The target is a bacterial DUF4926 domain-containing protein, and the sequence here may be just one domain of it. Its binding site spans several strands and their neighbouring loops, mixing hydrophobic and polar side chains.

Target sequence: MKELDLVVLERDIDEYGLKRGDIGTIVHCYGDSRTLEVEFSTVDGQTITVLTMTDADIRPLKPSEIFHARELTLPQAIEGR

Starting design, an 83-residue minibinder: SMEEIMEKAKRKIIEKLDEAIREFPDEEIVELARLLKENVNKVPGVGILAQAIYLLELAREGILPYETLKKILREFVKILKNN

A model of the two together, with the target as the first chain:
């Protein structure tokens, strides 16, 4: 996995209202090759959160998958709140 | 810092969009890639732009039809311009 790859969340993250199947973007790969920063954002480009994750938490997006819309139903975490 | 990480991600997005501008034969796809590039900094997040790059790659590989790509990218540009 490399920077700008699309990844799919493999578990719910209730704190941010994120669910398994939500798509994130790798924004940084650490030198240990297992730790990543993953951004989750809304369609209109607002950052929900950036989380430190490993390959246990995510998988690569597959070309056979459908981009599906899911409305975020919890208050969005706002950077600095 | 997270700010530096996000700025680096946006620079990589611009590099990928420049690659698309140089390499796609379709004039509308090139213009859409240029418009995405011009609007990279309109939003804090990178997800919509990373999705655009993913779709550009699928189209380059022959998996996604150009007409489908154009429809999606037109919407992405509209979304970014309205921020």
């Amino acid at each position: 996995m490399k920077e700008l790859d699309l990844v799919v969340l493999e578990r719910d993250i209730d704190e941010y209202g994120l669910k398994r199947g939500d798509i994130g973007t790798i924004v940084h790969c650490y030198g240990d090759s297992r730790t990543l920063e993953v951004e989750f954002s809304t369609v209109d480009g607002q950052t929900i959160t950036v989380l430190t994750m490993t390959d246990a938490d995510i998988r690569p997006l597959k070309p056979s998958e459908i981009f599906h819309a899911r409305e975020l139903t919890l208050p969005q975490a706002i950077e600095g709140r | 810092s997270m700010e530096e990480i996000m700025e680096k991600a946006k620079r990589k997005i611009i590099e990928k969009l420049d690659e698309a501008i140089r390499e796609f034969p379709d004039e509308e796809i090139v213009e859409l890639a240029r418009l995405l590039k011009e609007n990279v900094n309109k939003v804090p997040g990178v997800g919509i732009l990373a999705q655009a790059i993913y779709l550009l790659e699928l189209a380059r590989e022959g998996i996604l039809p150009y007409e489908t790509l154009k429809k999606i990218l037109r919407e992405f540009v509209k979304i970014l311009k309205n921020n």

Every structure and binding outcome here comes from computation rather than experiment.

At the start, binder helix 1 lies against target L4, V27 and H28. The loop leading into helix 3 and that helix's first turn meet target E39, S41 and G45, while later turns reach target L6, L61 and F67. Each variant is built on the best design so far, called the baseline, and compared with it.

## Variant 1: K12Q, V43I, Q51N

With K12Q, V43I and Q51N, predicted binding holds about level. Binder Q12 replaces the salt bridge to target E3 with a hydrogen bond and stays against L4. Binder I43 still meets target G45, while the shorter N51 only grazes target L6 and F67. New packing by binder P44 and I48 may offset those losses. The baseline stays.

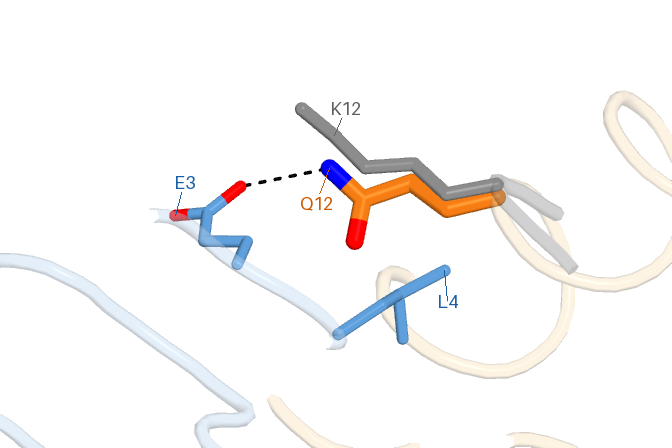
K12Q beside target E3 and L4, with the old side chain gray, the new one orange and target residues blue. Throughout, dashed lines are the polar contacts of just the one model drawn; the text counts only contacts that most of the models share.

## Variant 2: P44N, V46E, I79L

If P44N, V46E and I79L were made, binding would be expected to suffer badly. None of the new residues can be placed confidently, so contacts cannot explain the result. Binder V46 originally rests on target T25 and hydrogen-bonds through its backbone to target E39. A glutamate there might repel E39, but the other substitutions could also contribute.

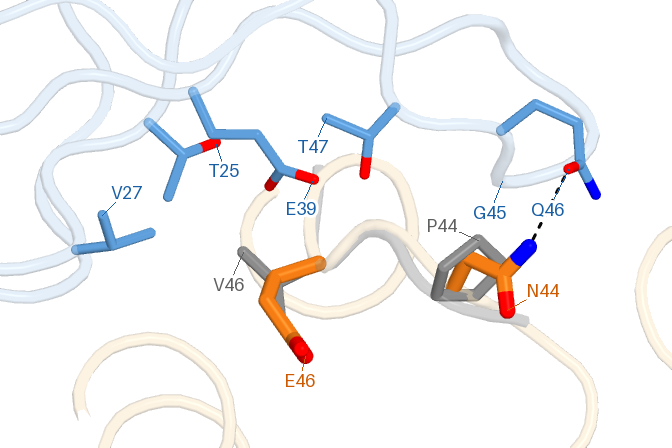
P44N and V46E with target T25, E39, G45 and Q46.

## Variant 3: M6K, K12I

The computed verdict on M6K with K12I is reduced binding. Binder K6 trades packing on target V27 and E39 for a salt bridge to E39 and a hydrogen bond to T47. Binder I12 keeps its packing but cannot form a salt bridge with target E3. Hydrogen bonds from binder K8 to target H28 and from the binder G47 backbone to target S41 also disappear, and the losses apparently outweigh the gains.

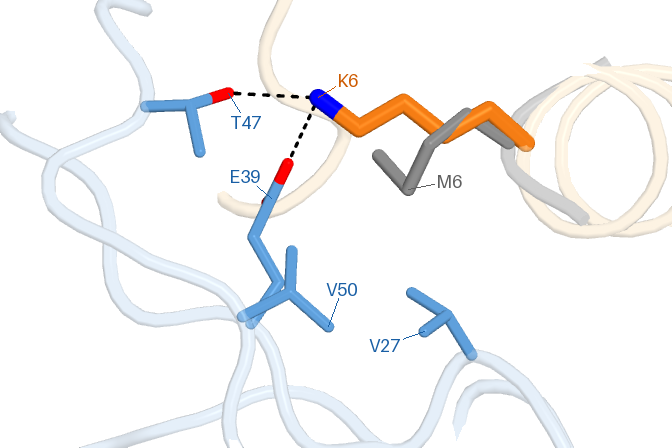
M6K with target V27, E39, T47 and V50.

## Variant 4: I13V, G45S, G47S

Carrying I13V, G45S and G47S, the design is predicted to bind more strongly than the baseline. The glycines offer only backbone hydrogen bonds, whereas serine adds a small hydroxyl. Binder S45 now bonds to target E39 and S41 while keeping its backbone link to target G45, and binder S47 bonds to target T25 and E39. Binder V13 still touches target L4.

This richer polar network plausibly outweighs contacts lost elsewhere, including binder V46 against target T25, though no substitution is tested alone. All three carry forward.

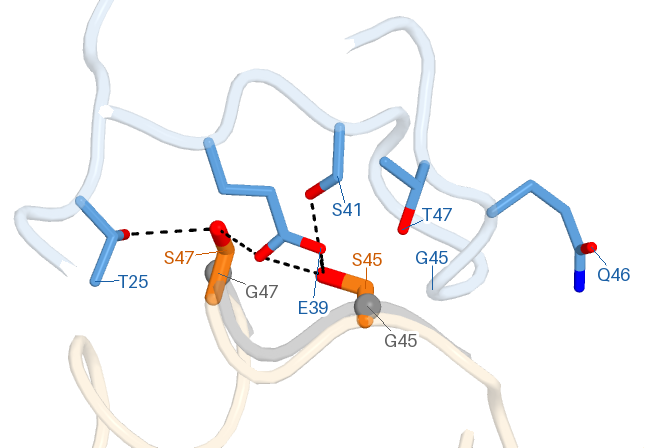
G45S and G47S with target T25, E39, S41 and G45.

## Variant 5: K12Y, P44L, N83Y

According to the prediction, K12Y, P44L and N83Y make the binder much worse at holding the target. Binder Y12 keeps target L4 but loses E3, and binder L44 gives up proline's packing on target Q46. Binder Y83 engages the target loop from V43 to G45, yet binder S45 loses its backbone bond to that loop. Removing the rigid proline may unsettle the binder's own loop.

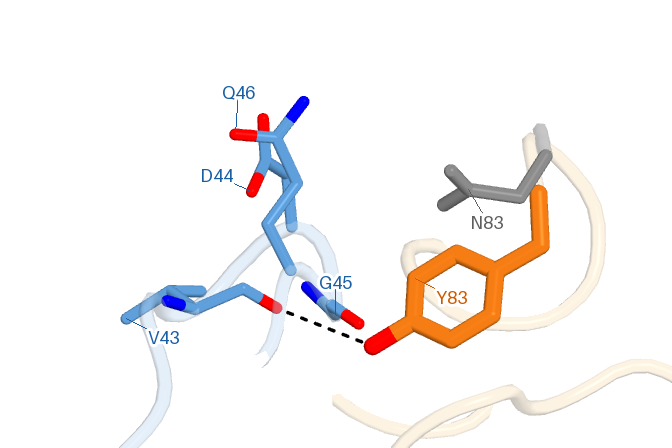
N83Y with target V43, D44, G45 and Q46.

## Variant 6: I5V, A9V, V43A

For I5V, A9V and V43A, the modelled consequence is weaker binding. Binder V5 retains target V27 and H28, and binder V9 adds target L4, but binder A43 no longer holds target G45. Binder M2 also leaves target V50, and binder P44 shifts from target Q46 to G45. The size changes may alter how the helix and loop sit.

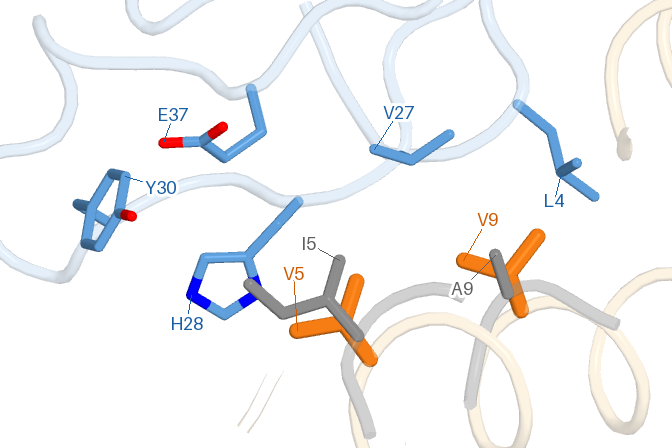
I5V and A9V with target L4, V27 and H28.

## Variant 7: Y54W, I72E

Making Y54W and I72E is expected to improve binding. In the baseline, binder Y54 touches target L6 and L61. Tryptophan keeps both and extends to P63 and F67, its broad ring spanning this hydrophobic patch. Binder I48 also picks up target G45. Since binder position 72 has no stable target contact before or after, W54 is the likelier contributor, though the pair is not separated. Both enter the baseline.

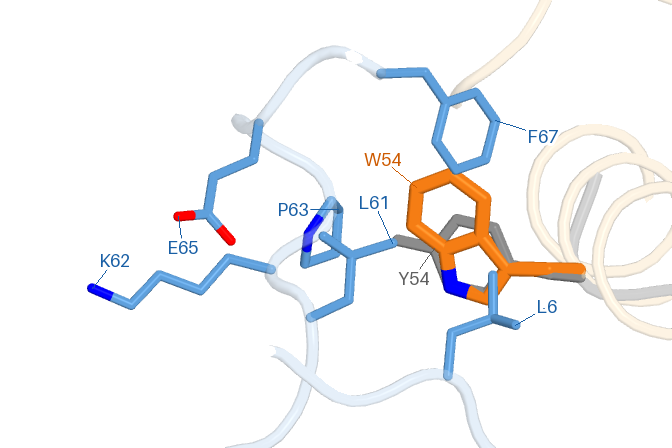
Y54W with target L6, L61, P63 and F67.

## Variant 8: V46R, A50S

The predicted verdict on V46R with A50S is sharply reduced binding. Locally, little changes: binder R46 keeps the backbone bond to target E39, and binder S50 still sits on target T25. However, binder S45 and S47 both lose their hydrogen bonds to E39. Disruption of that network is a likely cause, despite a new bond from binder S47 to target S41.

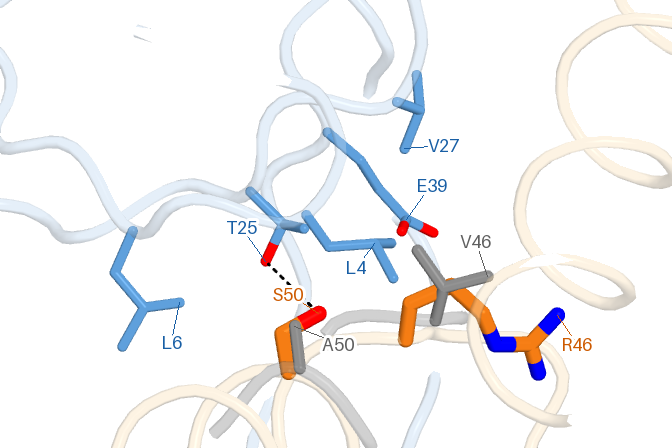
A50S and V46R with target L4, T25, V27 and E39.

## Variant 9: S47A, W54F

With S47A and W54F, the design is modelled as a weaker binder than the baseline. Binder A47 lacks the hydroxyl and loses the hydrogen bonds to target T25 and E39. Binder F54 still covers target L6, L61 and F67 but misses P63. Either loss could account for the decline.

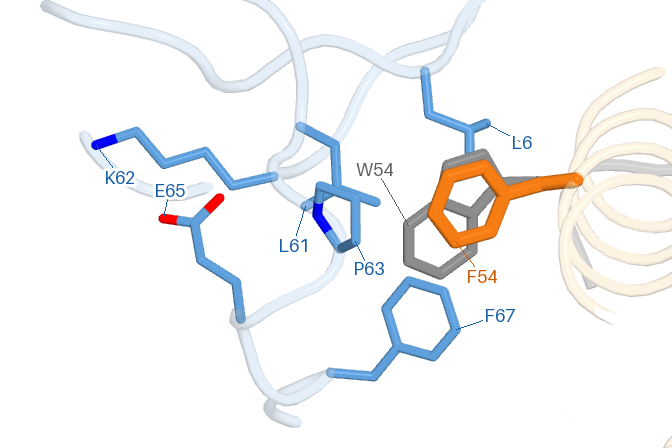
W54F with target L6, L61, P63 and F67.

## Variant 10: M2L, M6R, W54I

The prediction is that M2L, M6R and W54I leave the binder far less able to hold the target. Binder L2 stays on target V50, and binder R6 exchanges packing on target V27 for a salt bridge to E39. Binder I54 reaches only target L6, and binder L58 loses target P63. Uncovering so much hydrophobic surface is probably costly.

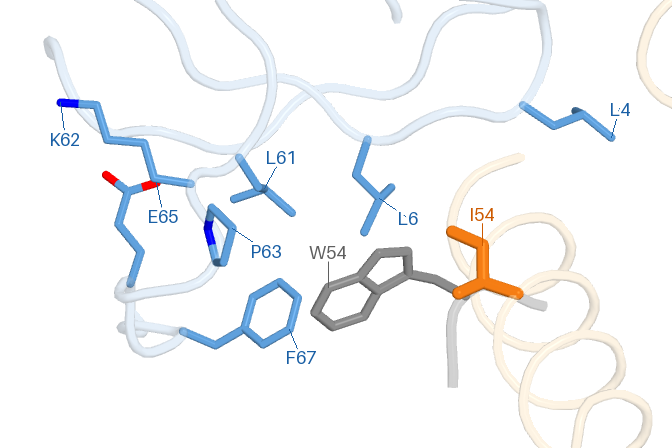
W54I with target L6, L61, P63 and F67.

## Variant 11: S47Y, I48S, L58M

Under S47Y, I48S and L58M, computed binding worsens greatly. Binder Y47 lies against target L6 and I23 instead of bonding to T25 and E39, which suggests that tyrosine carries its hydroxyl too far out to replace serine. Binder S48 swaps packing on target G45 for a hydrogen bond to the target V43 backbone, while binder M58 keeps target P63.

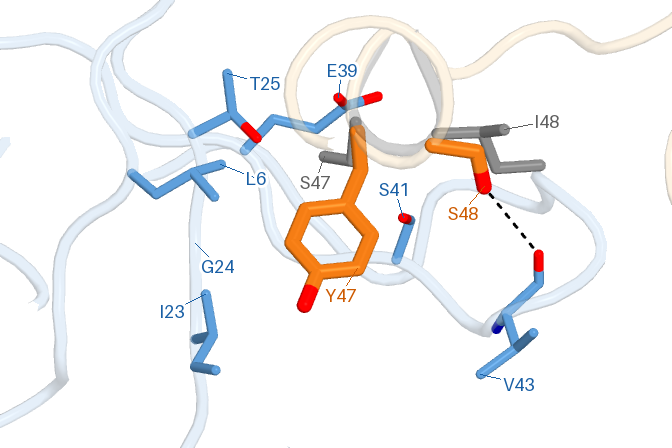
S47Y and I48S with target L6, I23, T25, E39 and V43.

## Variant 12: I5L, W54V

Were I5L and W54V introduced, predicted binding would be severely compromised. Binder L5 keeps target H28 but loses V27. Binder V54 touches only target L6, and binder L58 again parts from target P63. The resemblance to variant 10 suggests that a branched aliphatic side chain is too small for this patch.

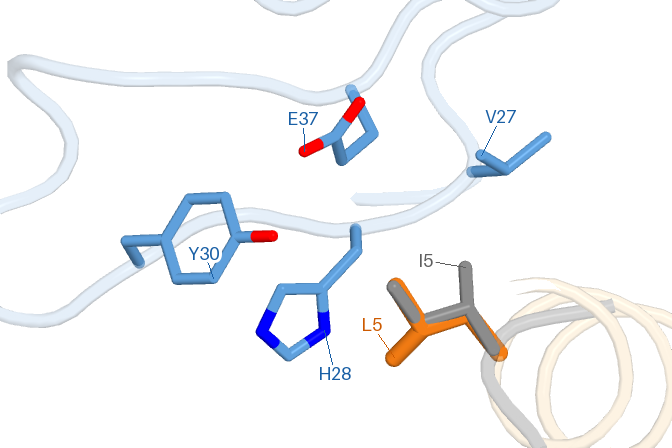
I5L with target V27, H28, Y30 and E37.

## Variant 13: I5V, I48W

The modelled verdict on I5V with I48W is much weaker binding. Binder V5 keeps target V27 and H28. Binder W48 extends its packing from target G45 to V43 and D44 and hydrogen-bonds to the target V43 backbone. These added contacts do not explain the drop.

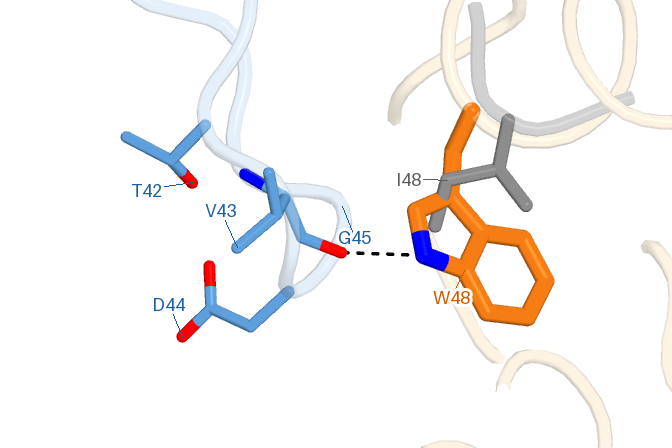
I48W with target T42, V43, D44 and G45.

## Variant 14: T68E, F76K

Carrying T68E and F76K, the design is predicted to be a stronger binder than the baseline. Both positions lie on binder helix 4, and neither makes a lasting target contact before or after. Binder I48 even loses its packing on target G45, so the contacts offer no explanation. An indirect effect of charge or helix packing is possible. Both substitutions are kept.

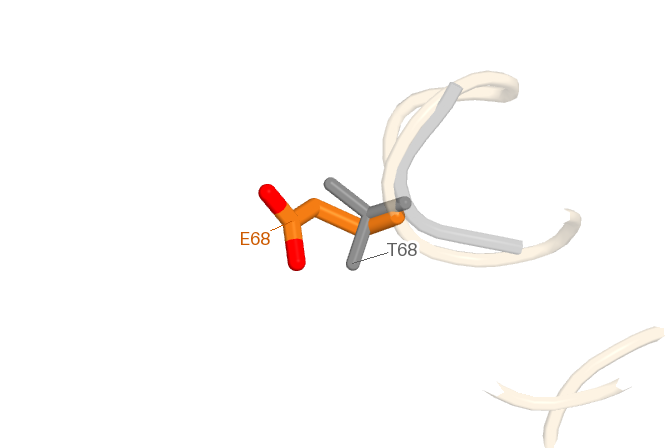
T68E, with no target residue close enough to be drawn.

## Variant 15: M6K, K12I

According to the prediction, M6K and K12I now make the binder about as good at holding the target as the baseline. As in variant 3, binder K6 engages target E39 and T47, and binder I12 gives up the salt bridge to target E3. The other hydrogen bonds lost in that variant are already absent here, which may explain the milder result. The pair is not adopted.

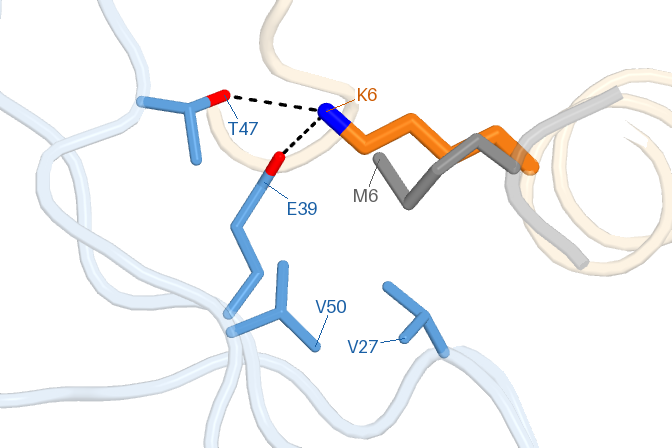
M6K with target V27, E39, T47 and V50.

## Variant 16: I48L, L58Q

With I48L and L58Q, computed binding stays roughly the same. Binder position 48 only skims the target loop with either side chain, and binder Q58 rests on target P63 as leucine does. Both changes seem tolerable at the interface's edge, and the baseline stands.

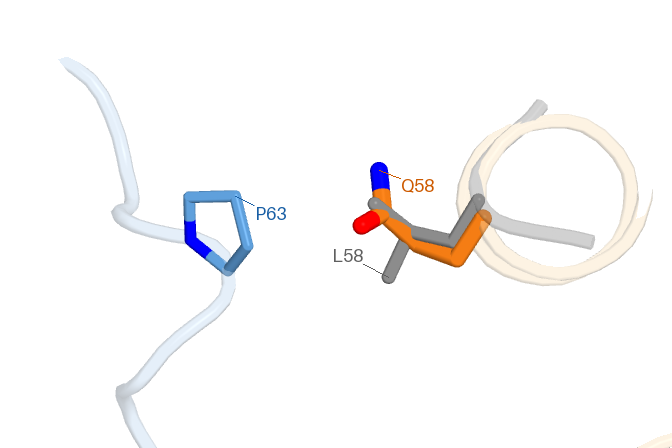
L58Q beside target P63.

## Variant 17: K12I, L55W

If K12I and L55W were made, binding would be expected to change little. Binder I12 stays against target E3 and L4 without the salt bridge, while binder W55 reaches target F67, where leucine has no stable contact. The gain and loss may cancel, or both may be minor. Neither substitution carries forward.

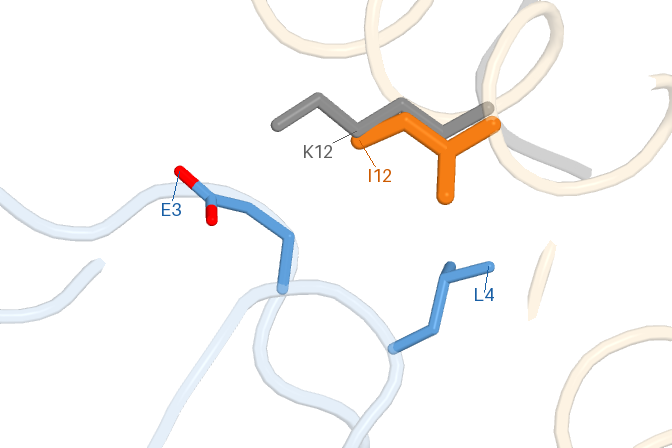
K12I with target E3 and L4.

## What the predictions favor

The best design is variant 14, which combines I13V, G45S, G47S, Y54W, T68E, I72E and F76K. Its predicted binding is far better than the starting design's, and its interface is modelled with confidence.

Final sequence: SMEEIMEKAKRKVIEKLDEAIREFPDEEIVELARLLKENVNKVPSVSILAQAIWLLELAREGILPYEELKKELREKVKILKNN

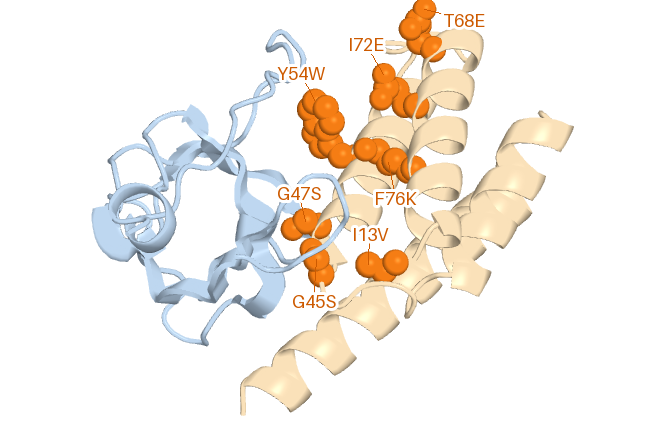
The final complex, with the target pale blue, the binder pale orange and side chains that differ from the start as orange spheres.

Because substitutions always come in groups, preferences at single positions are inferences. The clearest is for a large aromatic at binder position 54, ideally tryptophan, covering target L6, L61, P63 and F67. The variant with phenylalanine there fares worse, and those with isoleucine or valine far worse. The predictions also favor small hydrogen-bonding side chains at binder positions 45 and 47, where serines engage target T25, E39 and S41.

Around those anchors, they favor keeping binder P44 and V46, along with the hydrophobic face of helix 1, including I5, against target L4, V27 and H28. Binder positions 12, 55 and 58 allow some variation, and charged residues at 68, 72 and 76 accompany gains without steadily touching the target. The changes to avoid are a charged side chain at binder position 46, a bulky aromatic at 47 or 48, and anything that breaks the serines' hydrogen bonds to target E39.